# Minibinder variants against a death-on-curing family toxin

The target was a type II toxin-antitoxin system death-on-curing family toxin from Pseudomonadota.

Target sequence: MHHKIETVEVEGNWYNTEKATDFVVSSFKELSIEEISNINKSYGGSHTLTDEIGTILANMSYRENFYDKIAVAIRDIAGRHLFNDGNKRTAQTVVEQLVNKNNMNLSPVQIRKVIDDVATGKLREIEDISRALKYEK

Starting binder sequence: MSIPKVLQVLIALLEALLENYPVSEELRKEAEELIKIGKSAIEEGASGEKIMGIAIEFKVIIKDIRQ

Structure prediction before any mutation:
């Protein structure tokens, strides 16, 4: 059973609540399977080893905040060695493009530090990776 | 709809849900704190990134209340 409040008033105007909720989902801009594959090819990779790119994207989509989404990408590409080659550079470029597409303020230096820590096993869990991206410089 | 307006709408929705439906004490406390955070972010003119991150948290808690 759903509690139904279809409209709300803000500053004298009435707004559709589902439209506002849908706006949140549609605001996150992702990379395609093809874009991620092409990035990896530019760094010498050719195929995936540990998972499928589509599964990585699906796992990111289930996370609701940006830092958790990025943490999934870093863990799966760099930490789990998604590709046969170029994993750290692929993870770096994928995250940088996501940051740019979504107008986020996350520096390449911070991204690189987190990727290195994930690749060496110093960071493993999504929560820890996400916290490092959000708070540690 | 602008990004700050989206958050304003979600705040109003969450307030209305808390007023009109039974919500567990734990979830009510979480919702009230989130409303405070959301209103503060709008008042200070926070970046679209920060506002969208807060809006995502609103969506999660609203979903939990509706289940």
């Amino acid at each position: 059973m759903h509690h139904k409040i279809e409209t709300v008033e803000v500053e004298g105007n009435w707004y559709n609540t589902e439209k506002a909720t849908d706006f949140v989902v549609s605001s996150f801009k992702e990379l395609s399977i093809e874009e991620i594959s092409n990035i990896n090819k530019s760094y010498g990779g050719s195929h995936t080893l540990t998972d499928e790119i589509g599964t990585i994207l699906a796992n990111m989509s289930y996370r609701e905040n940006f830092y958790d989404k990025i943490a999934v990408a870093i863990r799966d590409i760099a930490g789990r060695h998604l590709f046969n080659d170029g994993n750290k550079r692929t993870a770096q470029t994928v995250v940088e493009q996501l940051v740019n597409k979504n107008n986020m303020n996350l520096s390449p230096v911070q991204i690189r530090k987190v990727i290195d820590d994930v690749a060496t096993g110093k960071l493993r869990e999504i929560e820890d990776i996400s916290r490092a991206l959000k708070y540690e410089k | 709809m602008s990004i700050p307006k989206v958050l304003q709408v979600l705040i109003a929705l969450l307030e209305a849900l808390l007023e009109n439906y039974p919500v567990s004490e734990e979830l009510r406390k979480e919702a009230e704190e989130l409303i405070k955070i959301g209103k503060s972010a709008i008042e200070e003119g926070a970046s679209g990134e920060k506002i969208m991150g807060i809006a995502i948290e609103f969506k999660v808690i609203i979903k939990d209340i509706r289940q």

All structures and effects on binding were computed, and none has been tested experimentally.

## 1. Positions 49 and 55

With tyrosine in place of Glu49 and leucine in place of Ala55, predicted binding was weaker than for the starting sequence, which remained the parent. The original helix 3 residues only grazed target Asn103 and Val24, respectively. The variant could not be placed reliably, leaving the cause unclear.

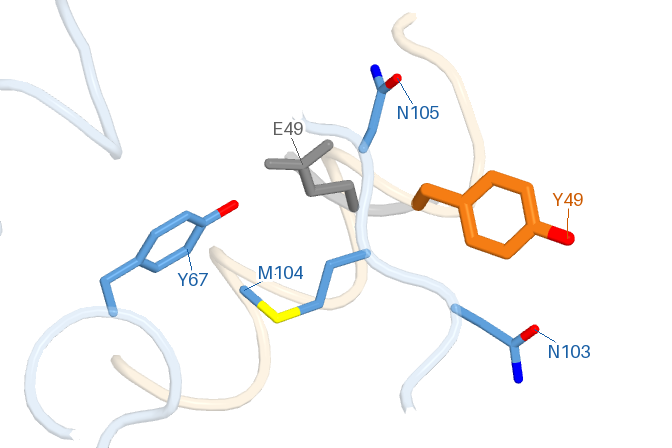
Tyrosine in place of Glu49 near target Asn103 and Met104, with the old side chain gray, the new orange and target residues blue. Each close-up shows one of several predicted models, with close polar atoms joined by dashes; some don't hold up in repeat predictions, and the text doesn't count them.

## 2. Positions 6, 56 and 60

As a result of alanine in place of Val6, phenylalanine in place of Ile56 and serine in place of Val60, predicted affinity rose sharply. In helix 3, Ile56 had touched target Val24 and Asn65; the larger ring reached Val24, Phe28, Phe66, Asn102 and Met104, plausibly filling a mostly hydrophobic pocket. Ser60 hydrogen-bonded to target Asn65 and Lys134, which valine's side chain cannot do. In helix 1, Ala6 kept target Phe23 but lost Ala20. Credit could not be divided, and all three changes entered the parent sequence.

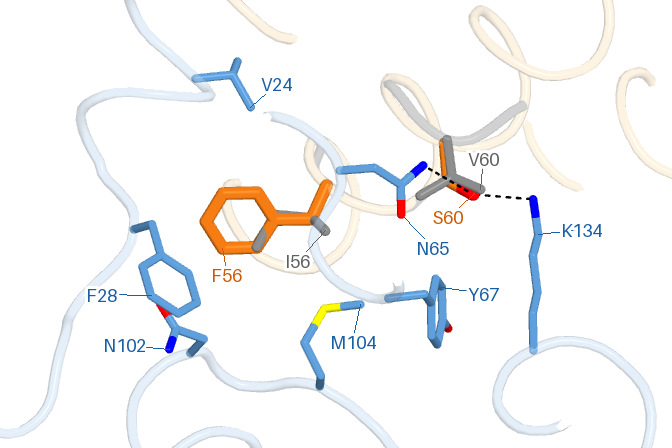
Phenylalanine in place of Ile56 and serine in place of Val60 near target Val24, Phe28 and Lys134, with the old binder overlaid on the new pose.

## 3. Positions 3 and 53

With arginine in place of Ile3 and threonine in place of Gly53, the binder was predicted to bind far worse, and the parent sequence stood. Arg3 still touched target Phe23. Thr53 bonded to the backbone of target Asn102 and Asn103, which glycine had barely reached, but binder Phe56 lost Asn102. The added bulk may have displaced helix 3.

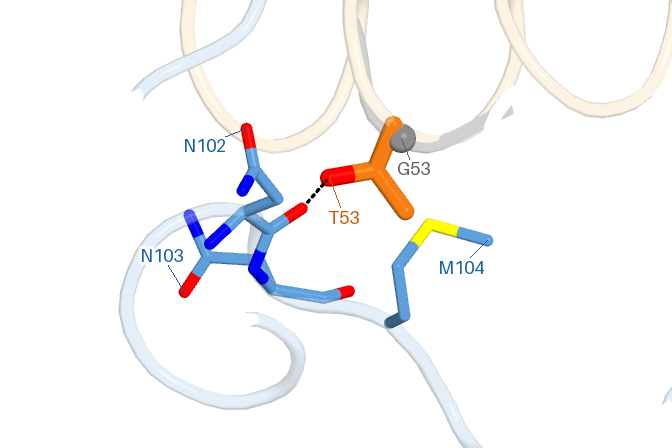
Threonine in place of Gly53 beside target Asn102, Asn103 and Met104.

## 4. Positions 21 and 59

The variant with arginine in place of Tyr21 and phenylalanine in place of Lys59 was predicted to bind more strongly and became the parent sequence. Phe59 traded a salt bridge with target Glu64 for packing against it, kept Thr21 and Val25, and added Val24. A ring probably suited this valine-rich surface, although it was not tested alone. In the loop, Arg21 gave up tyrosine's contacts with target His3, Lys4 and Ile5 and only brushed the N-terminus.

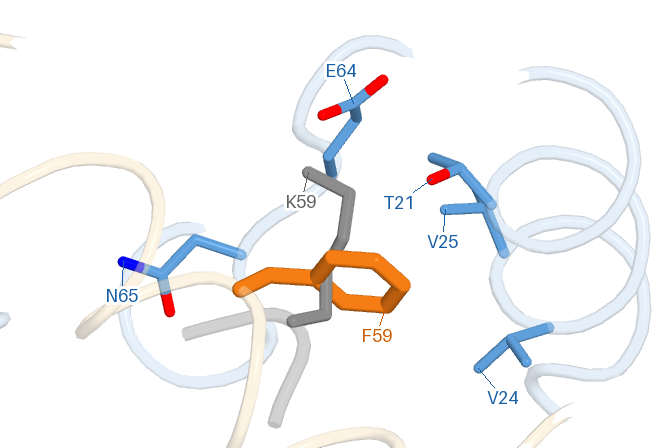
Phenylalanine in place of Lys59 with target Thr21, Val24, Val25 and Glu64.

## 5. Positions 17 and 56

Between the variant with valine in place of Leu17 and lysine in place of Phe56 and its parent, the predictions strongly favored the parent, which was kept. Lys56 hydrogen-bonded to target Asn102 but lost Phe28, and partly burying its charge was probably costly. In helix 1, the shorter Val17 scarcely reached target Ile5.

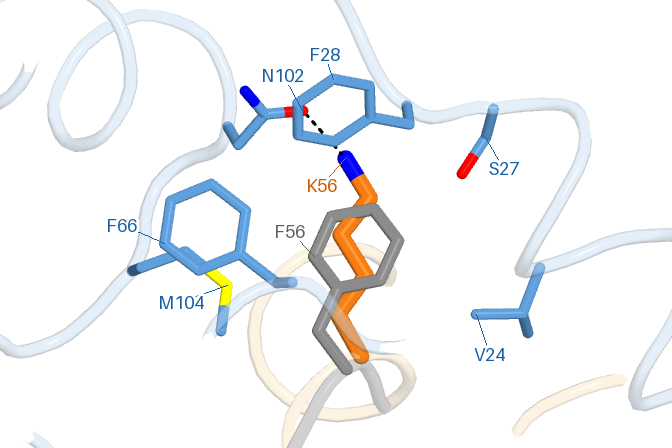
Lysine in place of Phe56 among target Val24, Phe28, Asn102 and Met104.

## 6. Positions 2, 9 and 64

With asparagine in place of Ser2, isoleucine in place of Val9 and glutamate in place of Asp64, the complex was expected to form about as readily, so the parent sequence stayed. Binder positions 2 and 64 had little contact before or after. In helix 1, Ile9 lost target Val8 and Thr17 but kept Tyr15 and Ala20, suggesting that a slightly larger aliphatic group was tolerable.

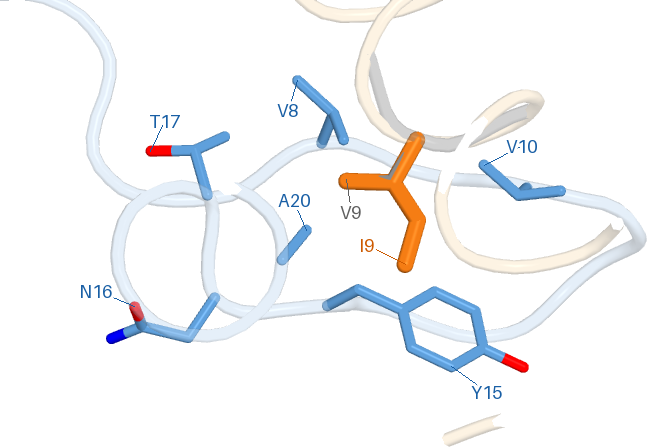
Isoleucine in place of Val9 near target Val8, Tyr15 and Ala20.

## 7. Positions 16 and 61

With valine in place of Ala16 and valine in place of Ile61, modeled binding was weaker, and neither change was kept. Position 16 still packed against target Ile5, and position 61 still skimmed Lys134. Binder Val9 lost target Thr17, but the contacts offered little explanation.

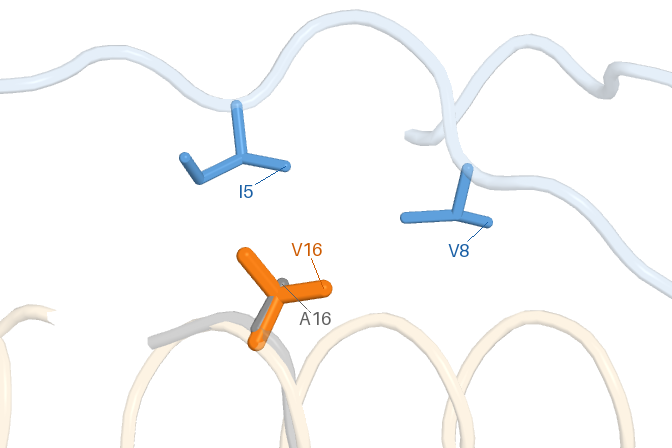
Valine in place of Ala16 beside target Ile5 and Val8.

## 8. Positions 56 and 57

Asparagine in place of Phe56 and tyrosine in place of Glu57 brought a large loss of predicted affinity and were discarded. The small, polar Asn56 retained only target Met104, presumably leaving the pocket underfilled. Tyr57 exchanged glutamate's hydrogen bond to target Tyr67 for one to the Asn105 backbone.

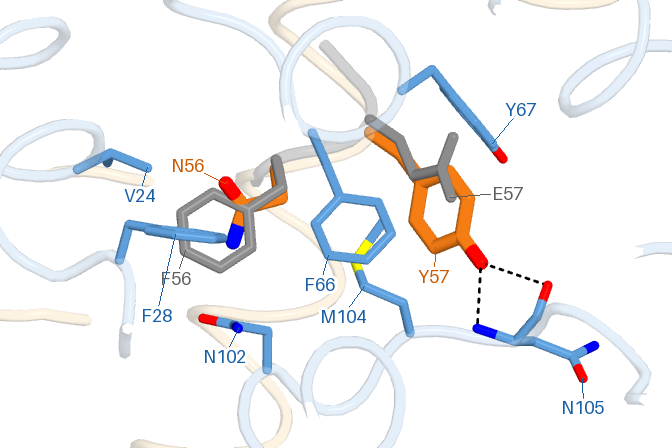
Asparagine in place of Phe56 and tyrosine in place of Glu57 near target Phe28, Tyr67 and Met104.

## 9. Positions 17 and 57

With phenylalanine in place of Leu17 and leucine in place of Glu57, the binder was expected to bind worse, leaving the parent sequence unchanged. Phe17 maintained contact with target Ile5. Leu57 still lay against target Tyr67 and Met104 but could not accept the tyrosine's hydrogen bond, a possible reason for the decline.

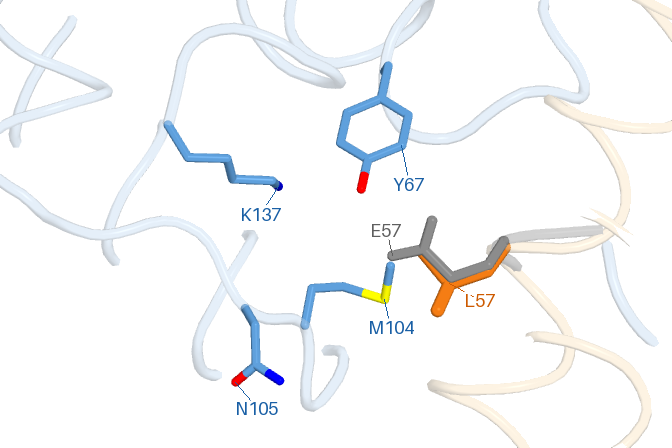
Leucine in place of Glu57 beside target Tyr67 and Met104.

## 10. Positions 1, 60 and 63

The variant with isoleucine in place of Met1, asparagine in place of Ser60 and histidine in place of Lys63 was predicted to bind much less strongly and was dropped. Ile1 shifted from target Ala20 to Phe23. In helix 3, Asn60 bonded to the target's Phe66 backbone instead of Lys134. His63, shorter and mostly uncharged, lost lysine's salt bridge with target Asp68, which may have contributed.

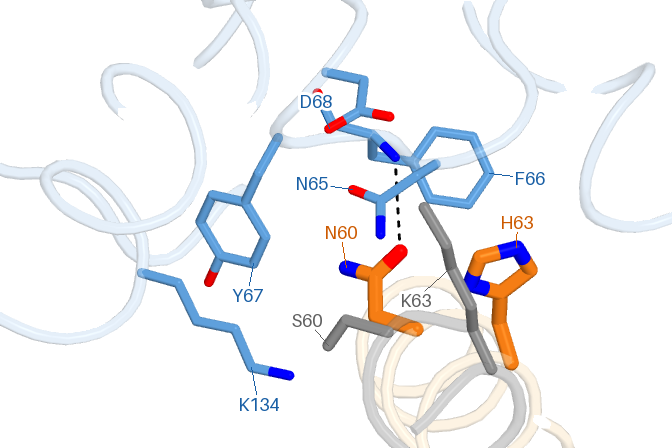
Asparagine in place of Ser60 and histidine in place of Lys63 near target Phe66, Asp68 and Lys134.

## 11. Positions 13, 16 and 30

Methionine in place of Leu13, leucine in place of Ala16 and aspartate in place of Glu30 made a poorer predicted binder than the parent sequence, which was retained. Met13 kept target Thr17 but lost Ile5, while Leu16 gained no new partner. In helix 2, Asp30 seemed too short to preserve glutamate's salt bridge with target Lys134 and hydrogen bond to Tyr135.

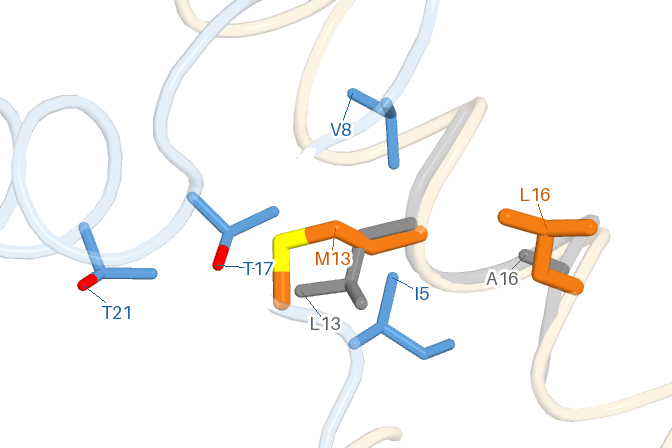
Methionine in place of Leu13 and leucine in place of Ala16 near target Ile5 and Thr17.

## 12. Positions 8 and 66

With tyrosine in place of Gln8 and asparagine in place of Arg66, the complex was predicted to form less readily, and the parent sequence held. In helix 1, Tyr8 still touched target Val10 but lost the hydrogen bond to Glu11. Near the binder's C-terminus, Asn66 lost arginine's hold on target His2. Either loss could have mattered.

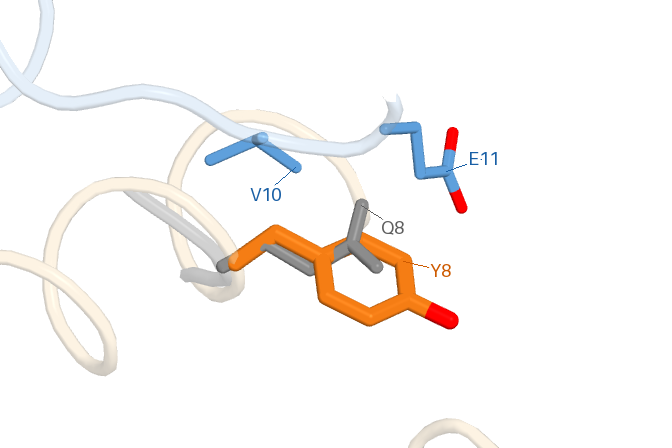
Tyrosine in place of Gln8 beside target Val10 and Glu11.

## 13. Positions 21, 50 and 56

With lysine in place of Arg21, arginine in place of Lys50 and methionine in place of Phe56, computed binding was far weaker, and the variant was set aside. Binder positions 21 and 50 had only marginal contacts to lose. Met56 kept target Phe28, Asn102 and Met104 but lost Val24, suggesting that a flexible hydrophobic chain filled the pocket less well than a ring.

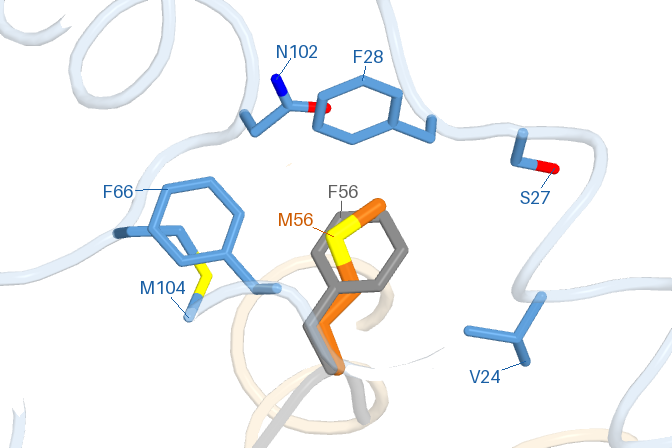
Methionine in place of Phe56 among target Val24, Phe28 and Met104.

## 14. Positions 5, 49 and 57

As a result of methionine in place of Lys5, glutamine in place of Glu49 and arginine in place of Glu57, predicted affinity fell steeply; none was carried forward. The neutral Met5 and Gln49 lost salt bridges with target Glu11 and Lys29, respectively, and Arg57 lost Tyr67. New contacts from Met5 to target Val10 and from Gln49 to Lys101 and Asn103 apparently did not compensate.

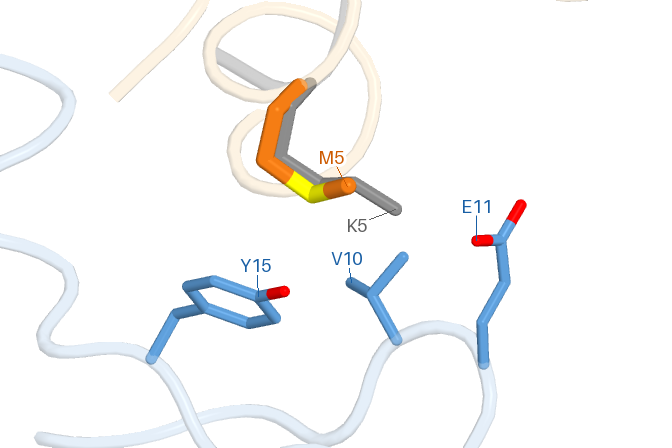
Methionine in place of Lys5 near target Val10, Glu11 and Tyr15.

## 15. Positions 21, 50 and 52

With leucine in place of Arg21, glutamine in place of Lys50 and tyrosine in place of Met52, the binder was predicted to bind much worse, so the parent sequence remained. Leu21 settled against target His2 and His3, and Gln50 stayed peripheral. In helix 3, Tyr52 kept target Ser27 but lost Phe23 and Val24, perhaps because its rigid ring could not follow the surface as methionine had.

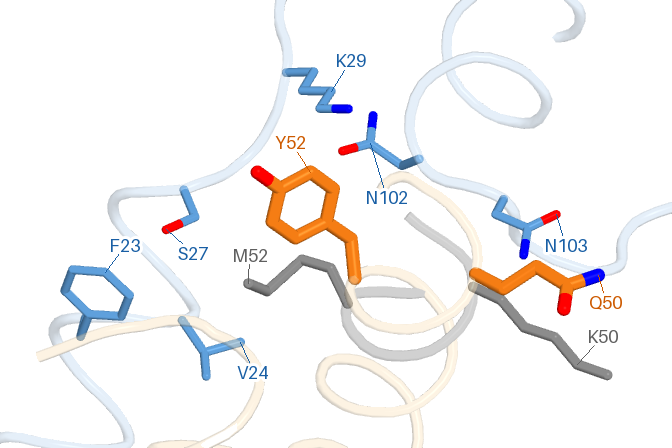
Tyrosine in place of Met52 and glutamine in place of Lys50 near target Phe23, Ser27 and Asn103.

## 16. Positions 9 and 57

The variant with tryptophan in place of Val9 and phenylalanine in place of Glu57 was expected to bind far less strongly and was not adopted. No dependable pose emerged. Tryptophan may have been too large for valine's site among target Val8, Tyr15, Thr17 and Ala20, and Phe57 could not replace the hydrogen bond to target Tyr67.

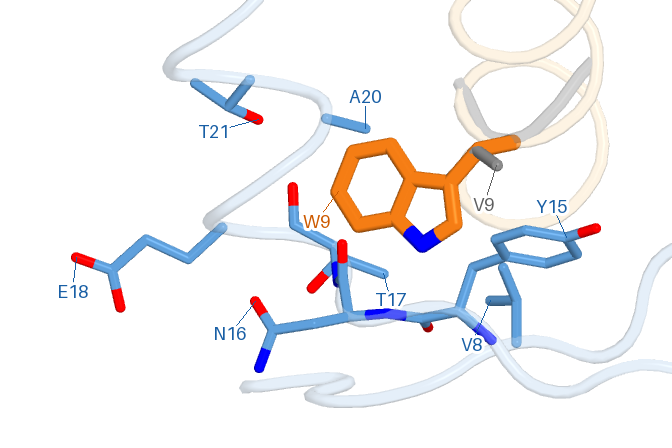
Tryptophan in place of Val9 near target Val8, Tyr15 and Ala20, with the variant overlaid on the parent's pose.

## 17. Positions 9 and 10

Glutamate in place of Val9 and glutamine in place of Leu10 gave a far poorer predicted binder than the parent sequence, which stayed. The variant's placement was uncertain. Val9 had rested against target Tyr15 and Ala20, and Leu10 against Val24, so polar replacements probably spoiled the hydrophobic face of helix 1.

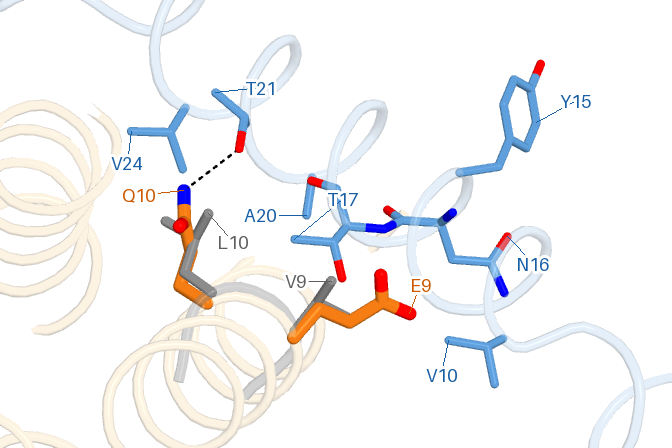
Glutamate in place of Val9 and glutamine in place of Leu10 near target Tyr15, Ala20 and Val24.

## 18. Positions 17 and 56

With threonine in place of Leu17 and tyrosine in place of Phe56, the complex was predicted to form much less readily, and both changes were rejected. Thr17 hardly reached target Ile5. Tyr56 hydrogen-bonded to target Asn102 and the backbone of Ser27 and Phe28 but no longer packed against Phe28. Those bonds may not have repaid the cost of burying a hydroxyl.

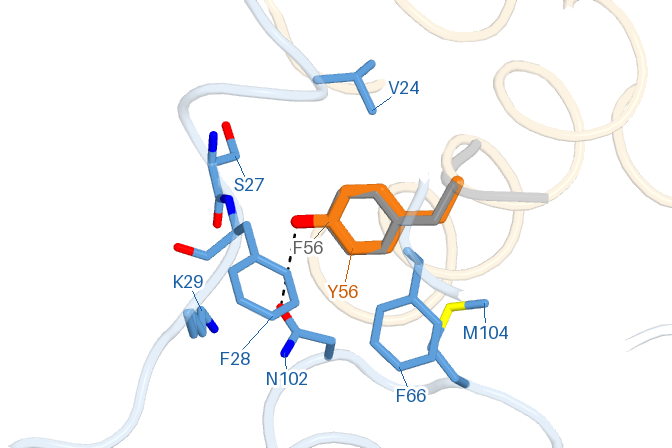
Tyrosine in place of Phe56 among target Ser27, Phe28 and Asn102.

## Final design and what the predictions favored

The best design was variant 4, carrying Ala6, Arg21, Phe56, Phe59 and Ser60. Its interface was modeled confidently, and it was predicted to bind far better than the starting binder.

Final sequence: MSIPKALQVLIALLEALLENRPVSEELRKEAEELIKIGKSAIEEGASGEKIMGIAFEFFSIIKDIRQ

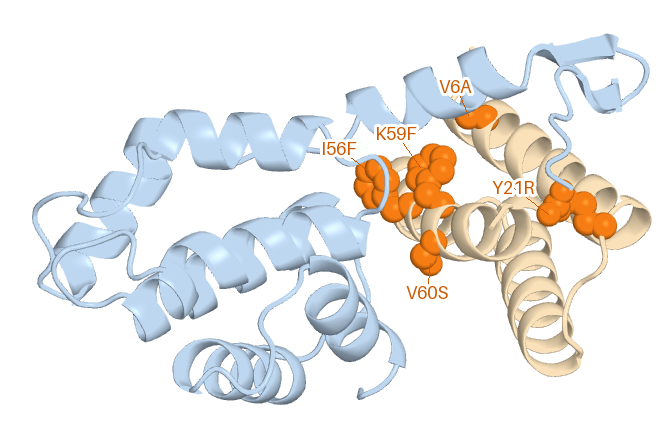
The final complex, with the target pale blue, the binder pale orange and side chains that differ from the start as orange spheres.

The predictions favored hydrophobic packing by two binder helices, although changes came in groups and individual roles remained inferences. Helix 3 did best with phenylalanine at 56, in the pocket by target Val24, Phe28 and Met104, phenylalanine at 59 over Val24 and Val25, and methionine at 52 against Phe23. Helix 1 suited valine or isoleucine at 9, alanine at 16, and leucine at 10, 13 and 17, together covering target Ile5, Tyr15, Ala20 and Val24.

Around this core, the favored polar pairs were binder Lys5 and Gln8 with target Glu11, binder Glu30 and Ser60 with target Lys134, binder Glu49 with target Lys29, binder Glu57 with target Tyr67, and binder Lys63 with target Asp68.

The predictions argued against polar or flexible replacements at binder position 56, very bulky or charged residues at 9, added bulk at 16 or 53, and giving up those polar pairs. Extra hydrogen bonds did not rescue variants in which core packing was lost.